# Substitutions in a minibinder against a Rhizobium etli esterase-domain protein

The target is an SGNH family esterase domain-containing protein from Rhizobium etli.

Target sequence: MLAGGNEAVGAGEMIAAYQQLIARARLSGLKTMLCTLLPFEGTNPEFPKGGYYTSAKERIRQQVNHYIRNDADADATMDFDALMRDPARPTRLKPDYDCGDHIHPNDAGYRAMAEAIDLSFLD

Starting binder: MKKRKFLIIFHIGFIQIIILIDGNKVTVIVDDDEEYTVDISGNAKKLYFSSDEDGKKIEVSFN

In silico complex, binder last:
Amino acid sequence: MLAGGNEAVGAGEMIAAYQQLIARARLSGLKTMLCTLLPFEGTNPEFPKGGYYTSAKERIRQQVNHYIRNDADADATMDFDALMRDPARPTRLKPDYDCGDHIHPNDAGYRAMAEAIDLSFLD
Amino acid sequence: MKKRKFLIIFHIGFIQIIILIDGNKVTVIVDDDEEYTVDISGNAKKLYFSSDEDGKKIEVSFN
Repeated sequence: MLAGGNEAVGAGEMIAAYQQLIARARLSGLKTMLCTLLPFEGTNPEFPKGGYYTSAKERIRQQVNHYIRNDADADATMDFDALMRDPARPTRLKPDYDCGDHIHPNDAGYRAMAEAIDLSFLD
Repeated sequence: MKKRKFLIIFHIGFIQIIILIDGNKVTVIVDDDEEYTVDISGNAKKLYFSSDEDGKKIEVSFN
């Protein structure tokens, strides 16, 4: 289960879900592209337990991104984390790509993400 | 005639977004059950993402 950023769902469960998606996609003749998880520091600081962004969720994000970059058996990967992060503060979105809430890209950010996807992979 | 069959899987925060491309049909699945399908031309070469004014709803289109 990957919905809603539930802290009870650890990196292992996310990785297993990706492995299942990749395996099912292959059985159905689908190629897969896995994308690294974007940073989201600063998101909804009034969320319970010190805010929506926590060190535990950052650890999960880093573990999942390591899997995606290094271990995933997907047909391709796209490093959206590297594309979208502020290089001076890499747990945050680039300000120019952030709609203002630290988690959702704005139009420029979404355009950058879409343009980074190489459609020739999909042929 | 090429058969397009692929998934693109990414997240905004921990909300999963799946873009399923199957031939000329693109299905966008958002973790909280927002789903829509767009028919595209067989020659579409460019993917576009856009959002509503609040940045909370992703829309996919092709050119």

All structures and binding effects described here come from computation, and none has been measured.

## I8->V + G13->K

Q: With the starting binder as the template, how does I8->V + G13->K fare?

A: It ranks lower. Binder V8, in the first strand, still meets target M33 and I117, and loop residue K13 reaches target Y52 and I103. However, binder I12 loses target H104, and binder F14 loses target K57. Either substitution could be responsible.

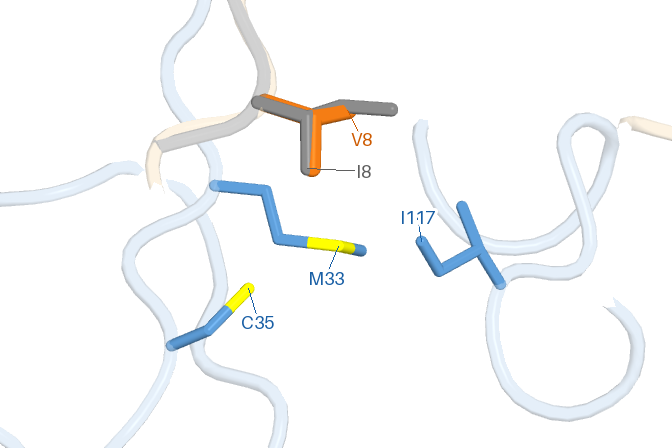
I8->V beside target M33, C35 and I117, with the old side chain gray, the new one orange and target residues blue. Throughout, dashed lines are the polar contacts of just the one model drawn; some don't hold up in repeat predictions, and the text doesn't count them.

## I9->L + Y48->S

Q: What follows from I9->L + Y48->S?

A: The rank is about unchanged, so the template stays. Binder L9 trades target L34 for L21, keeping Y18 and the backbone hydrogen bonds to M33 and C35. Binder position 48 only grazes target A114 with either side chain.

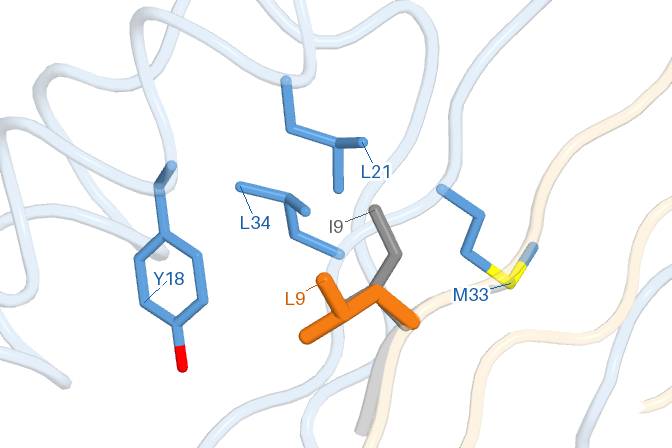
I9->L with target Y18, L21, M33 and L34.

## F10->Q + F49->Y

Q: How does the mutant F10->Q + F49->Y compare?

A: It is expected to be a weaker binder. Binder F10 lies against target C35, F80 and M113, whereas Q10 retains only C35. Binder Y49 loses target A114. Both substitutions bring polar groups to a largely hydrophobic surface, a plausible shared cause.

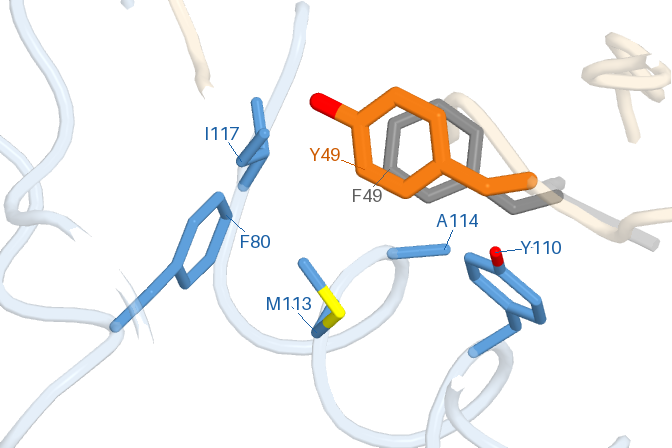
F49->Y with target F80, Y110, M113, A114 and I117.

## V60->I + F62->I

Q: Does V60->I + F62->I alter the ranking?

A: Hardly, and the template is retained. Neither position, both in the binder's last strand, touches the target consistently before or after.

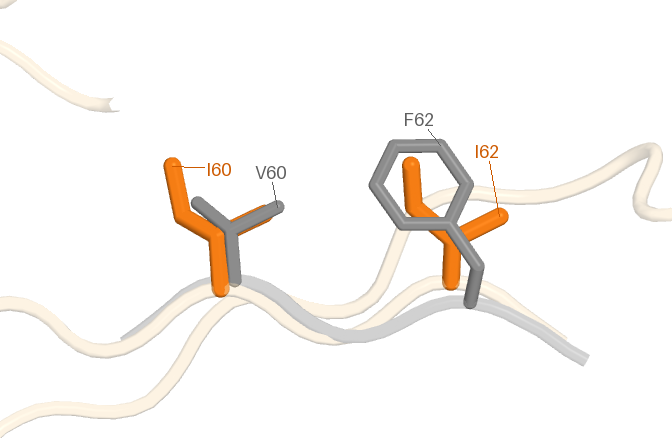
V60->I + F62->I, with no target residue close enough to draw.

## F14->P + I15->S

Q: What does F14->P + I15->S bring?

A: A predicted gain, making this mutant the template. Binder loop residue F14 rests against target M14, F40, K57 and I60, while P14 merely brushes target M1, A3 and G4. Binder position 15 stays off the interface, and binder I12 gains target M113. Proline may stiffen the loop and serine may suit solvent exposure, but the contacts alone do not explain the gain.

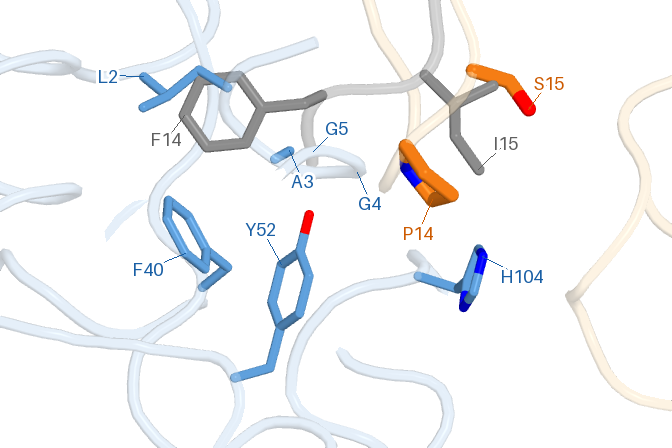
F14->P + I15->S with target A3, G4, F40, Y52 and H104.

## M1->L + F6->L + S51->Q

Q: Where does M1->L + F6->L + S51->Q rank?

A: About level with the template, which stays. Binder L6 adds target T32 and F121 to K31 and L122, but binder L7 loses T32, and binder K45 loses its salt bridge to target D123. Binder Q51 hydrogen-bonds to target Y110, whereas S51 bonds to D107. Binder position 1 makes no lasting contact.

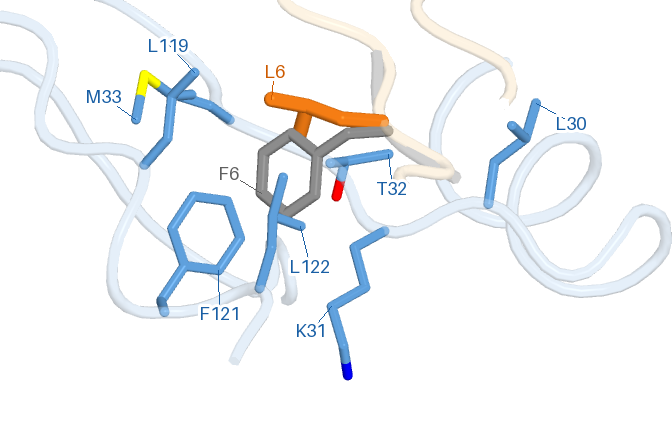
F6->L with target K31, T32, F121 and L122.

## R4->G + F6->H + L7->F

Q: What is the effect of R4->G + F6->H + L7->F?

A: A predicted loss. Binder G4 cannot form the salt bridge that R4 makes with target D123. Binder H6 gains a hydrogen bond to the backbone of target F121, and binder F7 exchanges target A25 for L21. Further along, binder I8, I9 and H11 lose side-chain contacts, suggesting that the strand sits less snugly.

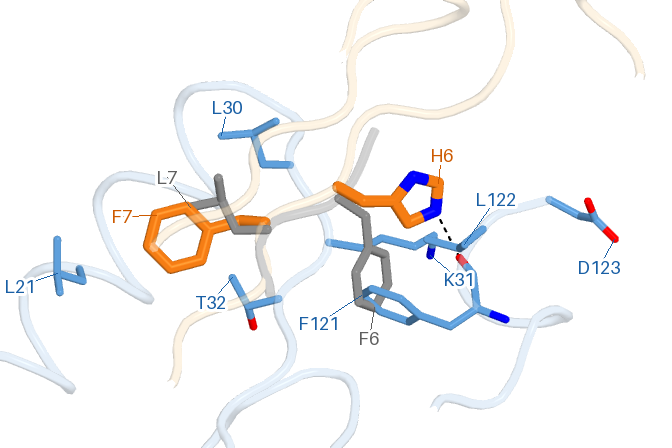
F6->H + L7->F with target L21, L30, K31, F121 and L122.

## F6->L + T37->S

Q: How does F6->L + T37->S perform?

A: No real change is predicted, and the template stands. Binder L6 again picks up target T32 and F121, while binder L7 loses T32 and the K45 salt bridge disappears. Binder position 37 is off the interface, so leucine and phenylalanine look roughly interchangeable at 6.

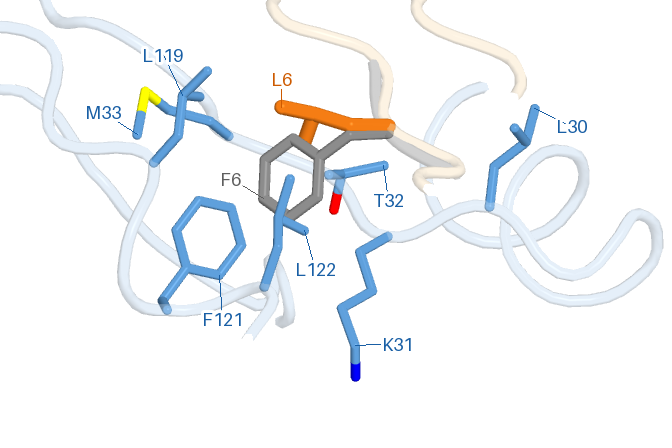
F6->L beside target K31, T32, F121 and L122.

## F10->Y + I58->E

Q: What happens with F10->Y + I58->E?

A: The mutant ranks lower. Binder Y10 keeps target C35, F80 and M113, but brings a hydroxyl into hydrophobic surroundings. Binder E58 gives up the contact I58 has with target Y110. The added hydroxyl or the added charge could be costly.

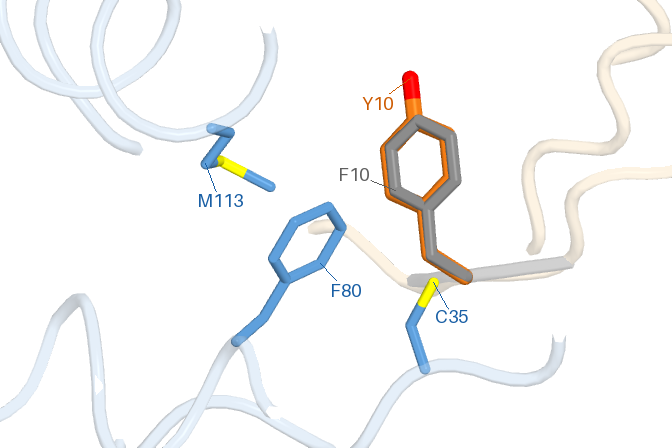
F10->Y with target C35, F80 and M113.

## F6->L + I58->V

Q: And what of F6->L + I58->V?

A: It ranks about the same and is not carried forward. Binder L6 repeats its earlier contacts. Binder V58 also loses target Y110, so that lost contact alone probably does not explain the previous mutant's result.

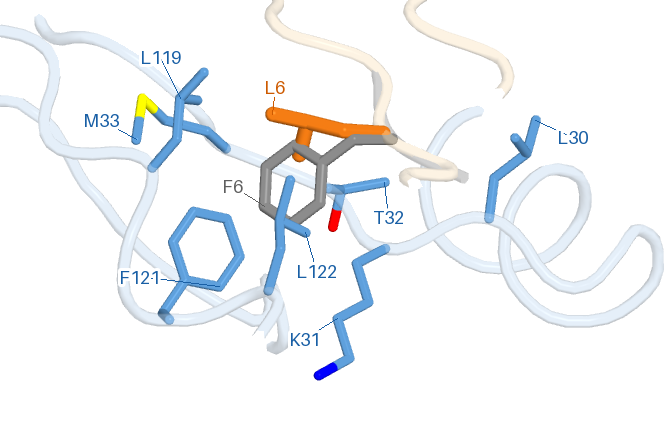
F6->L near target K31, T32, F121 and L122.

## M1->L + Y48->H

Q: How does M1->L + Y48->H compare with the template?

A: It is expected to be a stronger binder and becomes the template. Binder L1 has no persistent target contact, and binder H48, like Y48, only skims target A114. Binder K45 loses target D123, and binder F62 loses target L119. These contacts leave the gain unexplained.

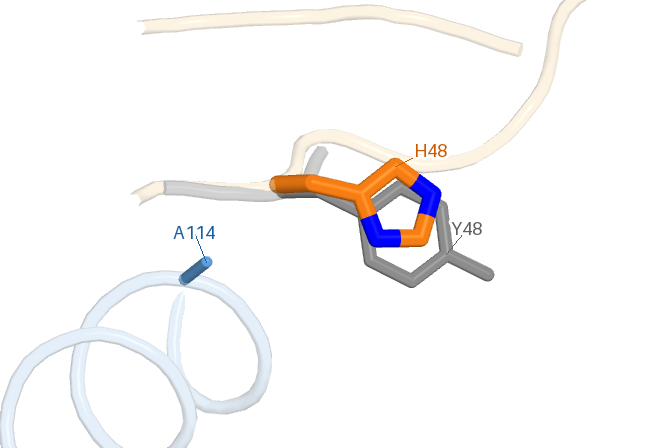
Y48->H beside target A114.

## F6->L + K56->D + F62->M

Q: What comes of F6->L + K56->D + F62->M?

A: This mutant ranks higher and takes over as the template. Binder L6 gains target T32 as binder L7 loses it. Binder D56, like K56, is only loosely near target H104, and binder M62 exchanges contact with target L122 for a faint one with L119. Earlier F6->L mutants rank level, hinting that the other substitutions or the combination matter.

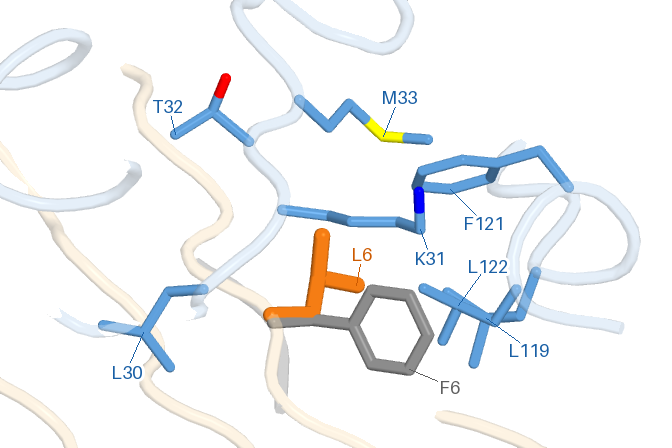
F6->L with target T32, M33, L119, F121 and L122.

## I12->L + P14->V

Q: Does I12->L + P14->V shift the prediction?

A: Not appreciably, so the template is kept. Binder L12 holds target P105 and Y110 but loses M113, while binder V14 settles against target Y52. The changes may offset each other, and proline appears dispensable at 14.

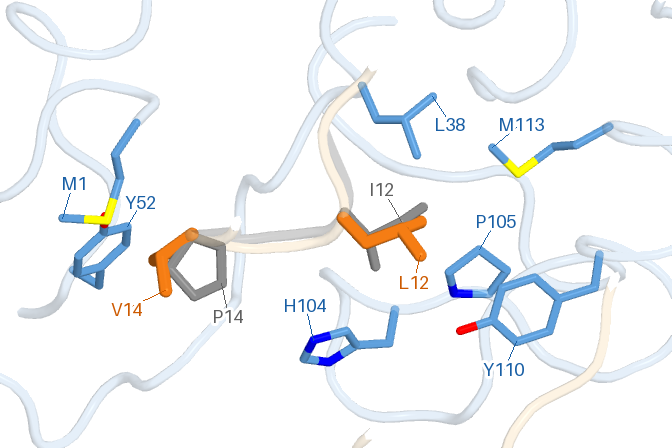
I12->L + P14->V with target Y52, P105, Y110 and M113.

## V38->I + S51->Q + G55->P

Q: How does V38->I + S51->Q + G55->P fare?

A: It gives a predicted gain and is the new template. Binder Q51 stays against target Y110 and hydrogen-bonds to the backbone of P105, replacing serine's bond to D107. Binder P55 lies against target H104 and hydrogen-bonds to it through its backbone, where G55 scarcely makes contact. Binder D56 now bonds to H104 too, while position 38 remains off the interface. Proline may hold the loop in a suitable shape, though no substitution is tested alone.

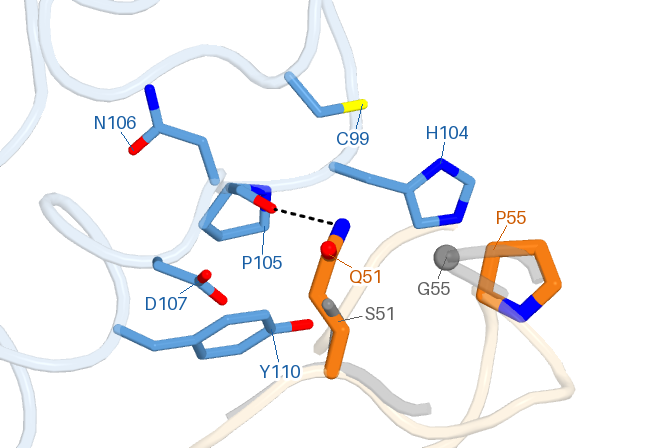
S51->Q + G55->P with target H104, P105, D107 and Y110.

## K5->W + I9->Q + G13->F

Q: What is the outcome of K5->W + I9->Q + G13->F?

A: A large predicted loss. Binder W5 loses target G29, and binder Q9 loses target T32 and L34, although their backbone hydrogen bonds survive. Binder F13 gains contact with target Y52 and I103 and a backbone hydrogen bond to H104. A polar amide beside target Y18 and L21, where leucine is tolerated, is a plausible culprit, but the other substitutions may contribute.

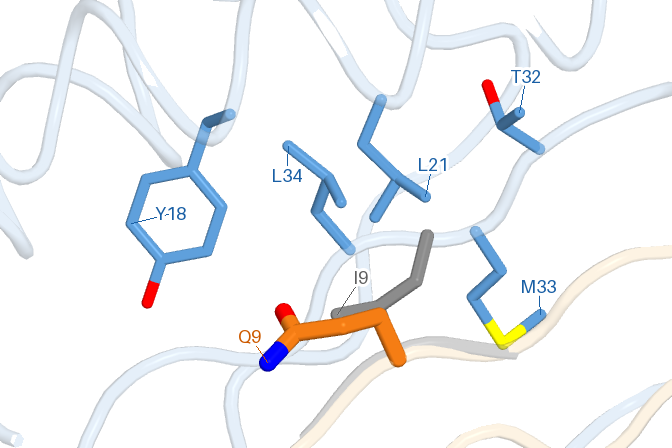
I9->Q with target Y18, L21, T32, M33 and L34.

## I8->F + H48->A

Q: Where does I8->F + H48->A land?

A: It ranks lower. Binder F8 adds target C35 and F80 to M33 and I117, but binder L7 loses target L30. Binder A48 remains marginal to target A114. The ring may crowd the space that binder F10 occupies, though losing histidine could also matter.

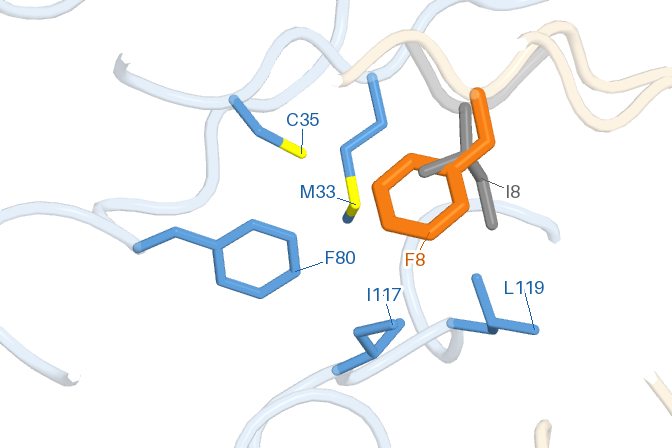
I8->F with target M33, C35, F80 and I117.

## L7->W + F49->Y + S50->Y

Q: What does L7->W + F49->Y + S50->Y do?

A: It is expected to be a much weaker binder. Binder W7 gains target L21, but binder Y49 keeps only target Y110, losing M113, A114 and I117. Binder position 50 just grazes Y110 either way. Binder K5, L47 and P55 also lose contacts, suggesting that the bulkier side chains push the surfaces apart.

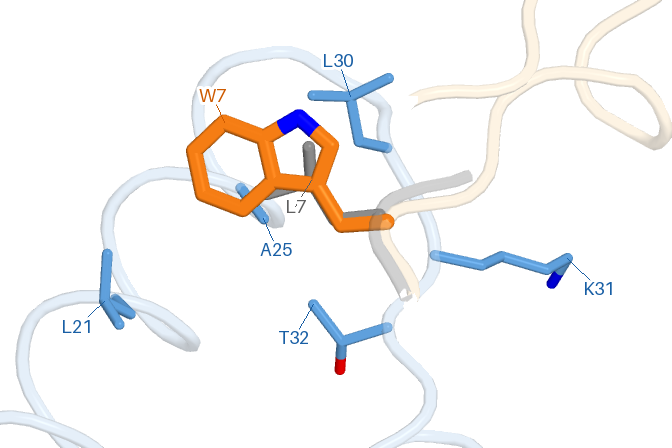
L7->W with target L21, A25, L30, K31 and T32.

## What the predictions favor

The best design is the template reached with V38->I + S51->Q + G55->P. It ranks far higher than the starting binder, and its interface is predicted with confidence.

Final binder: LKKRKLLIIFHIGPSQIIILIDGNKVTVIVDDDEEYTIDISGNAKKLHFSQDEDPDKIEVSMN

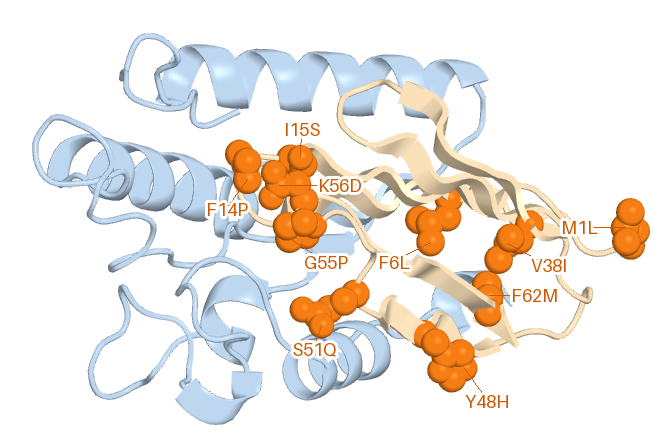
The final complex, with the target pale blue, the binder pale orange and side chains that differ from the start as orange spheres.

The predictions favor a binder strand whose backbone, at positions 5, 7 and 9, pairs with target K31, M33 and C35. Its side chains should be mostly hydrophobic: leucine or phenylalanine at 6, leucine at 7, isoleucine at 8, isoleucine or leucine at 9 and 12, and phenylalanine at 10. Binder H11 adds a hydrogen bond to target Y18.

Binder L47 and F49 extend the hydrophobic surface, with F49 covering target Y110, M113, A114 and I117. At the edge, the favored loop uses Q51, P55 and D56 to hydrogen-bond with target P105 and H104.

The predictions argue against polar groups at binder positions 9, 10 and 49, aromatic rings at 7 and 8, and large side chains at 13. Each warning comes from combined substitutions, so it is an inference about the individual position.